The binder covers a largely helical face of a regulatory LuxR family protein from Shinella, together with the loop that follows one of the helices. This surface mixes polar side chains with hydrophobic ones. The binder is a nanobody (VHH) of 121 residues.

Target sequence: MTSTTQCPLPARLIEIVSLIADGLSAKEIAKRLGISPTTINNYIATAMAITGVHRSTALVATALRKGWIE

Starting binder: QVQLVESGGGLVQAGGSLRLSCTASGYTSDINLMAWYRQAPGKERELVAAIASPGFIHYADSVKGRFTISRDNTKNTVSLQMDSLKPEDTAVYYCNAERLASSSGDLEEFWGQGTQVTVSS

Predicted structure:
């Protein structure tokens, strides 16, 4: 496995970012994971704050470029 | 549409403590995250601590074990307890609130005016 950077995101946030990359909405992710859409949005905002990005598209792009998701 | 009111900054001796408080008002029902950032002279603003509902918490490595972020369960109020303060903690501390636009995924950011924290040796 080639790690390009250490991922600062907990595994739950990585899972959510991967689902966003697959094209799922917060509502669809919430339904799949059995939690509220508000909780999904809280996780997304947290991931953005940790990584320093300001849009979900930038979050996904960063995660792909850094190798945190596939 | 969201106003942030900060309090608690000041001058303190190294090893001392301060507690910052920030209350969000306005359209607050859908705020996803509240956070504290800081900016020292000549440096970039950096994330200090963040808290999301339901209580998801993140700290910068430089403050872990010394700072504690907390959120009032009934209001959009965030506090930062700063213990064992060091001169390198000297900065303007900014309260931040973030809301995720549901359709676009764009982050809406709201900022307080900043409060000066000065730690003397």
């Amino acid at each position: 496995m080639t790690s390009t950077t250490q991922c600062p995101l907990p595994a739950r946030l990585i899972e959510i970012v991967s689902l966003i990359a697959d094209g799922l909405s917060a509502k669809e992710i919430a339904k799949r994971l059995g939690i509220s859409p508000t909780t999904i949005n809280n996780y997304i905002a947290t991931a953005m704050a940790i990584t320093g990005v300001h849009r979900s598209t930038a979050l996904v792009a960063t995660a792909l470029r850094k190798g945190w998701i596939e | 549409q969201v106003q942030l009111v900060e309090s608690g900054g000041g001058l303190v001796q190294a090893g001392g403590s301060l507690r910052l408080s920030c209350t969000a008002s306005g359209y607050t029902s859908d705020i996803n995250l509240m956070a504290w950032y800081r900016q020292a002279p000549g440096k970039e603003r950096e994330l200090v601590a963040a808290i999301a509902s339901p209580g998801f918490i993140h700290y910068a490595d430089s403050v872990k074990g010394r700072f504690t972020i907390s959120r009032d369960n009934t209001k959009n109020t965030v506090s930062l307890q700063m213990d064992s303060l060091k001169p390198e903690d000297t900065a303007v501390y900014y309260c931040n609130a973030e809301r995720l636009a549901s359709s676009s995924g764009d982050l809406e950011e709201f900022w307080g005016q900043g409060t000066q924290v000065t730690v003397s040796s």

All structures and binding outcomes here are computational predictions, and none has been measured. Numbering runs sequentially along each chain and follows no antibody scheme. Each round mutates the parent, meaning the best design so far, and is judged against it.

At the start, the binder's CDR1 and CDR2 gather around target Asn42 and Thr46. Its CDR3 runs from target Asn41 past Met48 to His54, Arg55 and Ser56.

If the starting binder is mutated by H58S/D106L, it is predicted to bind less strongly. In the parent, CDR2 His58 rests on target Ile50, and CDR3 Asp106 forms a salt bridge with target Arg55. The variant has no reliable pose, but serine offers less packing surface and leucine cannot pair with a charge, so either could be responsible. The parent stays.

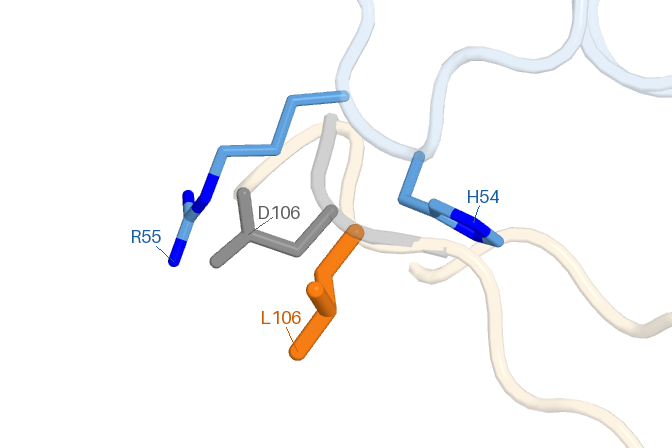
D106L near target His54 and Arg55, with the old side chain in gray, the new one in orange and target residues in blue. Dashes in these pictures mark polar contacts in a single prediction; the text follows the consensus of the predictions, so the two can differ.

Following L33R/S53N/L100V/L107Q, predicted binding is weaker. The parent's Leu33 (CDR1) lies against target Thr46, and its Ser53 (CDR2) makes a backbone hydrogen bond to target Asn42. Its CDR3 leucines, Leu100 and Leu107, share target Met48. Shrinking one leucine and making two polar plausibly erodes the hydrophobic contact, though the variant cannot be placed with confidence. It is dropped.

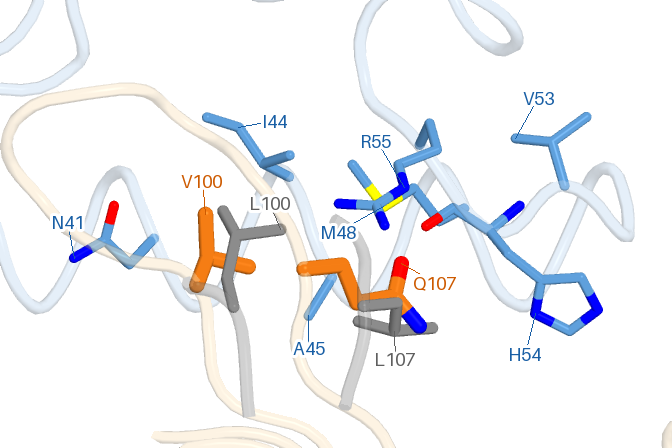
L107Q and L100V near target Asn41, Ile44, Ala45, Met48 and His54.

For N32R/L100T, the model expects binding to hold roughly level. In CDR1, Arg32 keeps the hydrogen bond that Asn32 makes to target Asn42. Thr100 gives up leucine's packing on target Asn41, Ile44 and Met48. Other contacts shift, including a new hydrogen bond from binder Tyr37 to the backbone of target Ala49, which may offset the loss. The parent is unchanged.

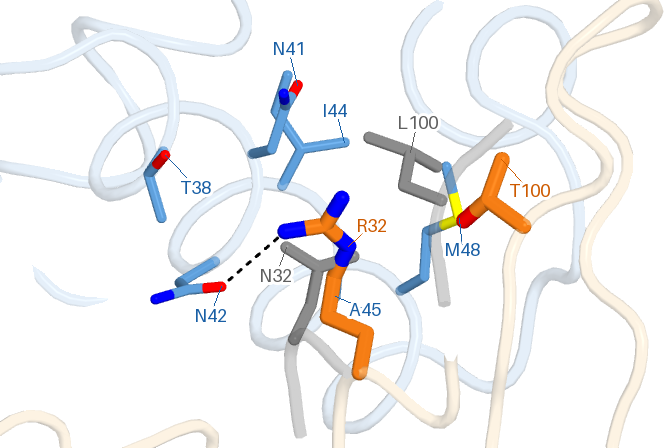
N32R and L100T near target Asn41, Asn42, Ile44 and Met48.

Evaluating P54N/L107A shows a gain in predicted binding. In CDR2, Asn54 only grazes target Thr39, Asn42 and Tyr43, much like the proline it replaces, but neighbouring Ser53 gains a hydrogen bond to Asn42. Ala107 loses leucine's packing on target Ala45 and Met48 while keeping the backbone hydrogen bond with target His54, which suggests that the backbone matters more here than side-chain bulk. Both mutations carry forward.

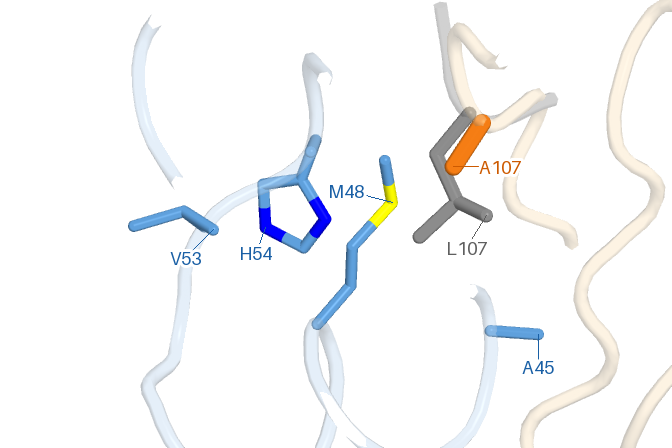
L107A beside target Ala45, Met48 and His54.

The S53N/F56W/L100R variant looks like a far worse binder than the parent in the model. The parent's Ser53 bonds to target Asn42, its Phe56 (CDR2) lies on target Tyr43 and Thr46, and its Leu100 covers target Asn41, Ile44 and Ala45. No dependable pose emerges. All three replacements are larger, and arginine brings charge to a mostly nonpolar patch, so crowding or charge burial is plausible. The variant is discarded.

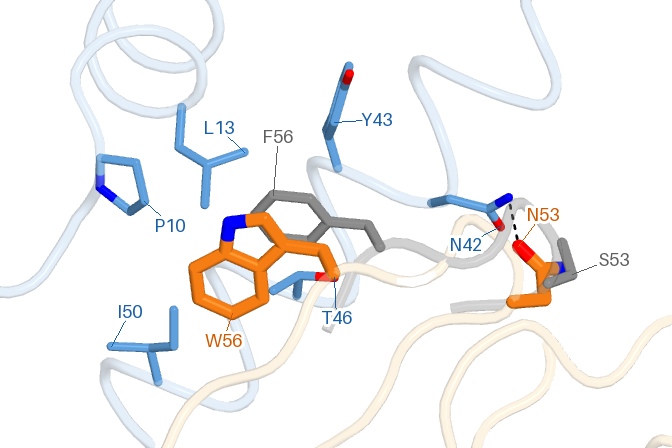
F56W and S53N near target Asn42, Tyr43 and Thr46.

If the parent is mutated by H58Y/S102R, it is expected to bind more strongly. Tyr58 sits on target Ile50 as histidine does, and its larger ring may cover that hydrophobic side chain better. In CDR3, Ser102 only brushes target Asn41, and Arg102 has no lasting contact. The contacts do not settle which mutation helps, and both enter the parent.

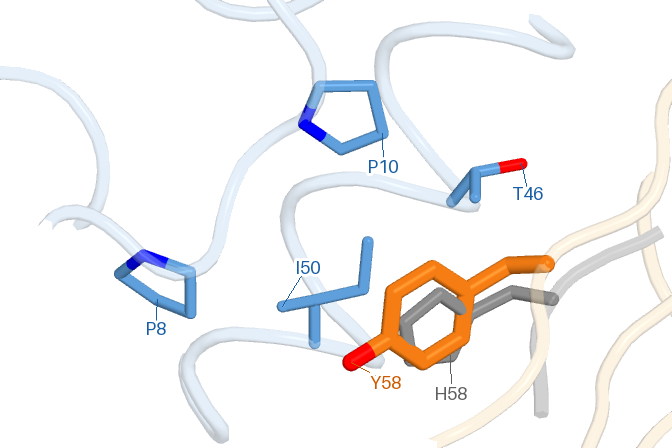
H58Y near target Pro8, Pro10, Thr46 and Ile50.

Following N32V/N54T/G105L, the binder is predicted to bind much more weakly, and its pose is uncertain. In the current parent, Asn32 and Asn54 both hydrogen bond to target Asn42, while CDR3 Gly105 just skims target Met48 and Ser56. Valine cannot make a side-chain hydrogen bond and threonine has a shorter reach, so disruption around Asn42 is a likely cause, although Leu105 may contribute. None is kept.

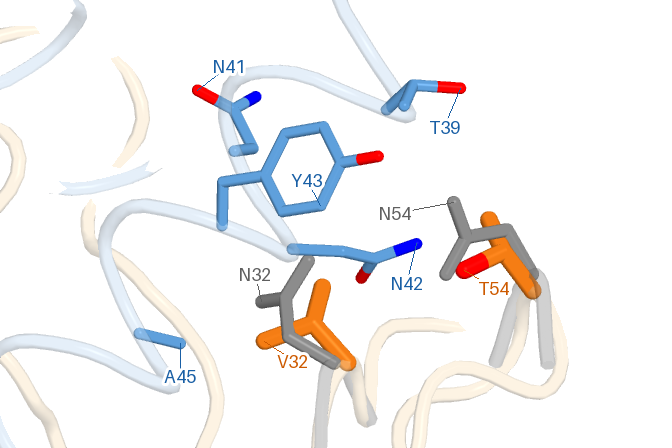
N54T and N32V around target Asn41, Asn42 and Tyr43.

For E98A/L100I/E109D, all in CDR3, the model expects binding to rise. Ile100 keeps leucine's contacts with target Asn41, Ile44 and Ala45 and adds Met48. The shorter Asp109 preserves the hydrogen bond to target His54. Ala98 makes no steady contact, but removes a charge that hovers by target Ala45, Met48 and Ala49. A better match to this nonpolar stretch may explain the gain, and the trio is adopted.

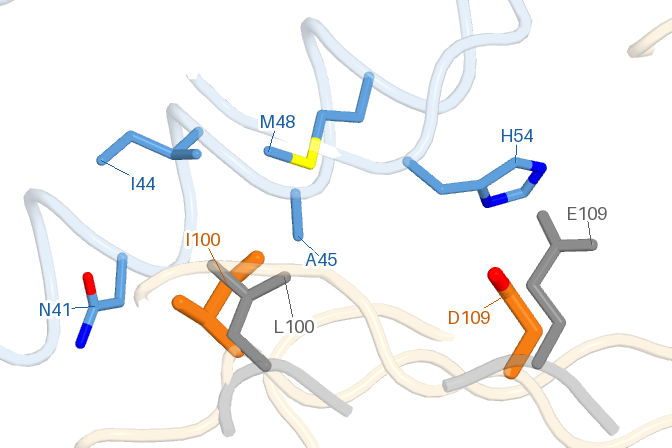
L100I and E109D near target Ile44, Ala45, Met48 and His54.

Evaluating Y58K/I100S shows a large drop in predicted binding. The parent's Tyr58 now spans target Pro10 and Ile50, and its Ile100 covers the patch around target Ile44. Charged lysine and small, polar serine probably suit these hydrophobic sites poorly, though there is no trustworthy pose to check. The parent stands.

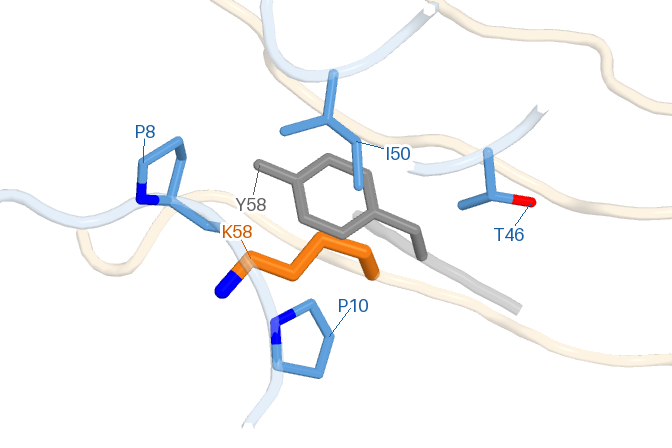
Y58K near target Pro10, Thr46 and Ile50.

The I31L/G105M variant looks like a better binder than the parent in the model. Where glycine has no side chain to offer, Met105 reaches target Ile20, Ser25, Ala26 and Ile44. Binder Ser104 also gains a backbone hydrogen bond to target Ser56, while Tyr58 slips off target Pro10. CDR1 position 31 has no steady contact before or after, so the flexible methionine is the likelier source of the gain. Both mutations are retained.

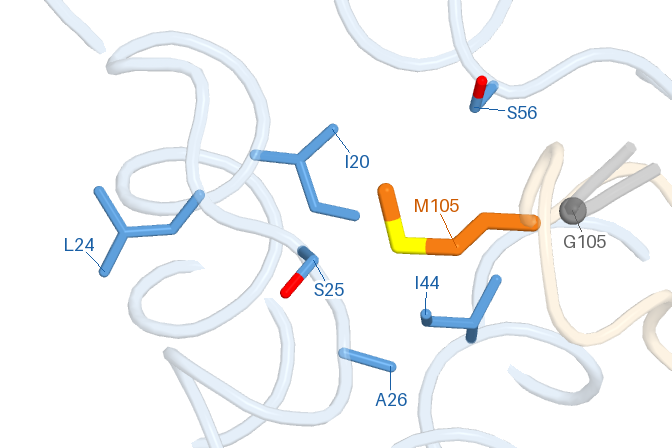
G105M among target Ile20, Ser25, Ala26 and Ile44.

If the parent is mutated by N32L/S104L, it is predicted to bind far less strongly. Leu104 retains the backbone bond to target Ser56. Leu32 still packs against target Asn41 and Asn42, but the hydrogen bonds to Asn42 from binder positions 32 and 54 both disappear. Leucine is close to asparagine in size, which points to the missing polar group as the problem. The pair is rejected.

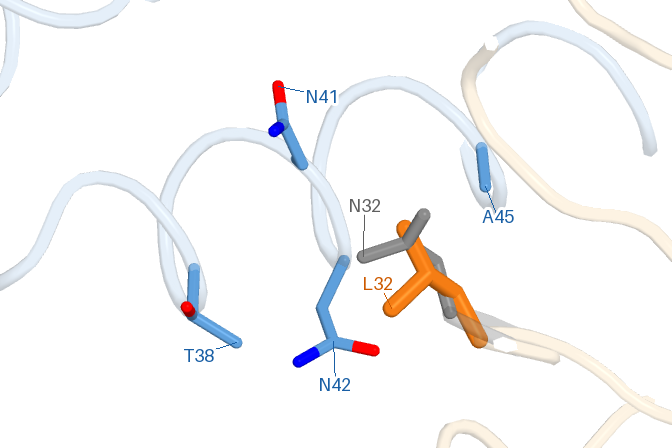
N32L beside target Asn41 and Asn42.

Following L33W/D106N, predicted binding is much weaker. Trp33 trades leucine's contact with target Thr46 for Ala49 and keeps Ala45. Neutral Asn106 still touches target Arg55 and bonds to the backbone of target Ser56, but loses the salt bridge and the other hydrogen bond to Ser56. Either the bulky ring or the lost charge could be costly. The parent remains.

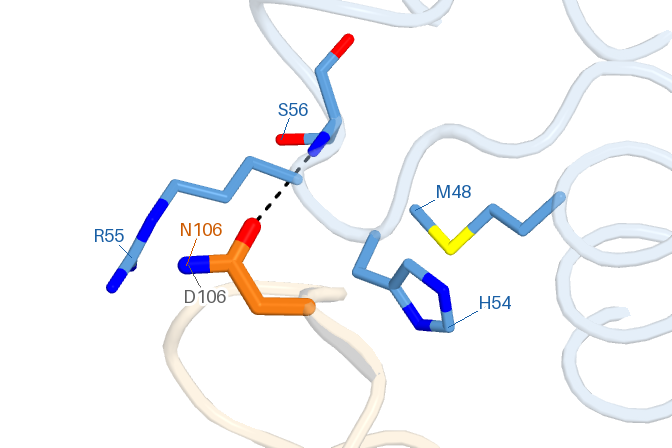
D106N near target Arg55 and Ser56.

For L33G/D106N, the model expects binding to fall sharply. Asn106 loses the same interactions, Gly33 leaves target Thr46 and hardly reaches Ala45, and binder Asn54 loses its bond to target Asn42. Two large drops sharing D106N implicate the charge, but Leu33 changes both times and may simply be the size that fits. This variant is also set aside.

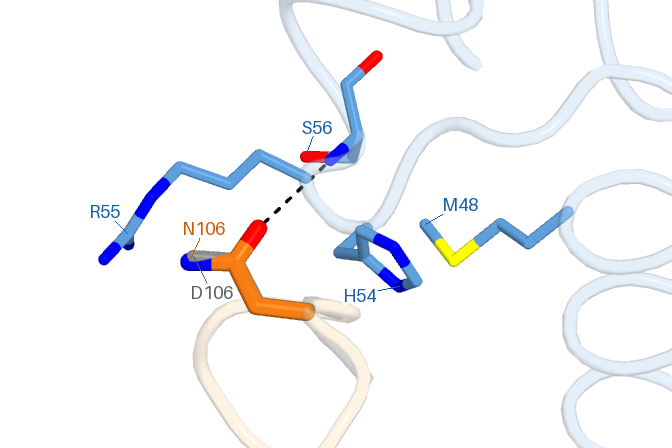
D106N with target His54, Arg55 and Ser56.

Evaluating N32S/N54L/A107V shows a decline in predicted binding. Ser32 touches target Asn41 but no longer bonds to Asn42. Leu54 packs on target Thr38, Thr39 and Asn42, bonding to Asn42 only through backbone. Val107 adds contact with target Met48, while binder Phe56 leaves target Thr46. The extra packing apparently cannot replace the side-chain hydrogen bonds, and the parent stays.

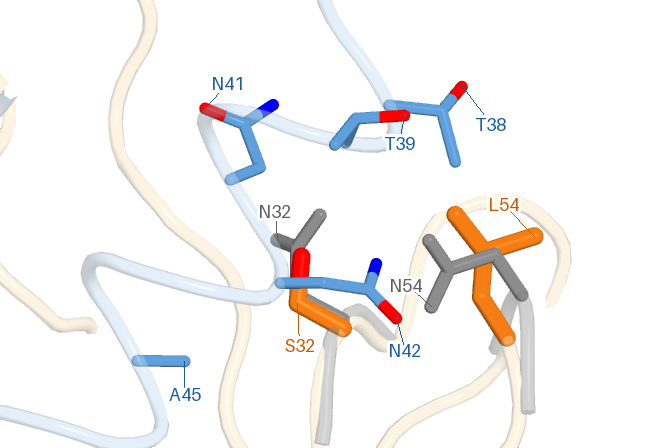
N32S and N54L near target Thr38, Thr39, Asn41 and Asn42.

The I100K/A107L variant looks like a much worse binder than the parent in the model. Lys100 holds only target Asn41, abandoning Ile44 and Ala45. Leu107 regains target Ala45 and Met48, but binder Asn32 loses its packing and Ser104 its bond to target Ser56. Since the starting design accommodates Leu107, a charge on the nonpolar patch is the stronger suspect. Neither mutation is kept.

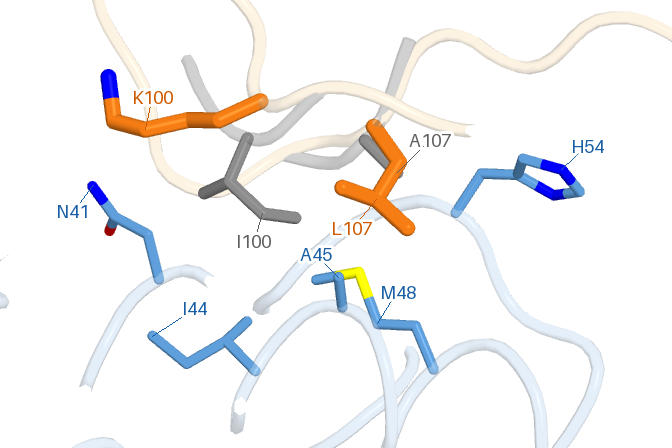
A107L and I100K near target Asn41, Ile44, Ala45 and Met48.

If the parent is mutated by I100V/M105Y/D109L, it is expected to bind less strongly. Tyr105 keeps methionine's contacts, adds target Ser56 and hydrogen bonds to the backbone of target Leu24, Ser25 and Ala26. However, the smaller Val100 loses target Ile44, and Leu109 touches target His54 without a hydrogen bond. These losses may outweigh the new bonds, leaving tyrosine's own effect unknown. The parent is unchanged.

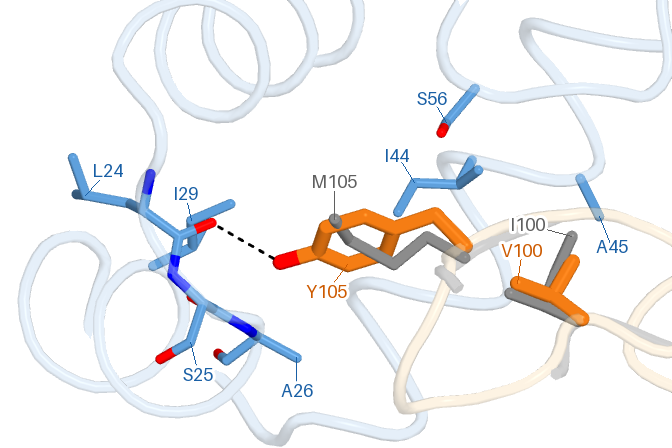
M105Y and I100V near target Leu24, Ser25, Ala26 and Ile44.

Following A101L/S103G/S104T/E108D, the binder is predicted to bind more strongly. None of the four new CDR3 residues touches the target steadily, and position 104 loses its backbone bond to target Ser56. Elsewhere, Tyr58 regains target Pro10 and Asp109 packs against target His54. The contacts explain little, though a change in loop shape is possible. All four carry forward.

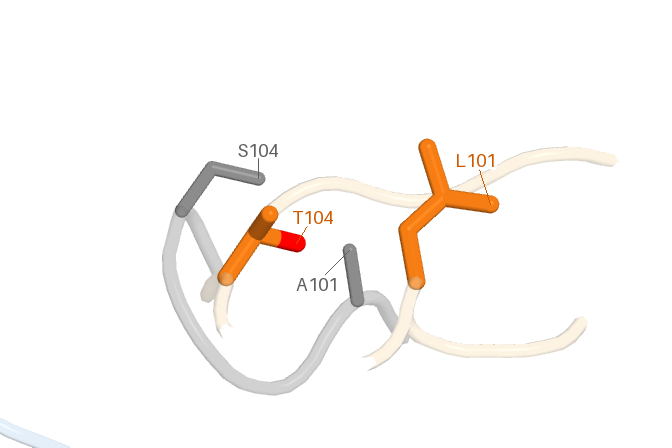
S104T and A101L, with no target residue close enough to be drawn.

This variant is the best design overall, with a confidently modelled interface and predicted binding far stronger than at the start. It carries I31L/P54N/H58Y/E98A/L100I/A101L/S102R/S103G/S104T/G105M/L107A/E108D/E109D.

Final binder: QVQLVESGGGLVQAGGSLRLSCTASGYTSDLNLMAWYRQAPGKERELVAAIASNGFIYYADSVKGRFTISRDNTKNTVSLQMDSLKPEDTAVYYCNAARILRGTMDADDFWGQGTQVTVSS

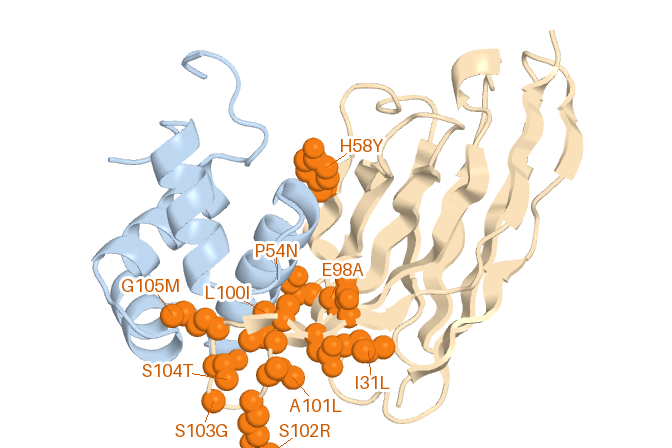
The whole final complex, with the target in pale blue, the binder in pale orange and side chains that differ from the start as orange spheres.

Because mutations always come in groups, the preference at any one position is an inference. The predictions favor hydrogen-bonding side chains around target Asn42, supplied by binder Asn32, Ser53 and Asn54. They favor medium-sized hydrophobic residues along the target's Ile44 to Thr46 stretch: Leu33, Ile100 and Met105, the last reaching on to target Ile20 and Ala26. Aromatic rings suit the neighbouring patch, with binder Phe56 on target Leu13, Tyr43 and Thr46, and binder Tyr58 on target Pro10 and Ile50. At the target's loop, the favored arrangement is an acidic Asp106 facing Arg55 and Ser56, with a small Ala107 and a hydrogen-bonding Asp109 against His54.

The predictions argue against positive charge at binder position 100, loss of the ring at 58, neutral residues at 106, much larger or smaller ones at 33, and any exchange of the hydrogen bonds to target Asn42 for packing alone.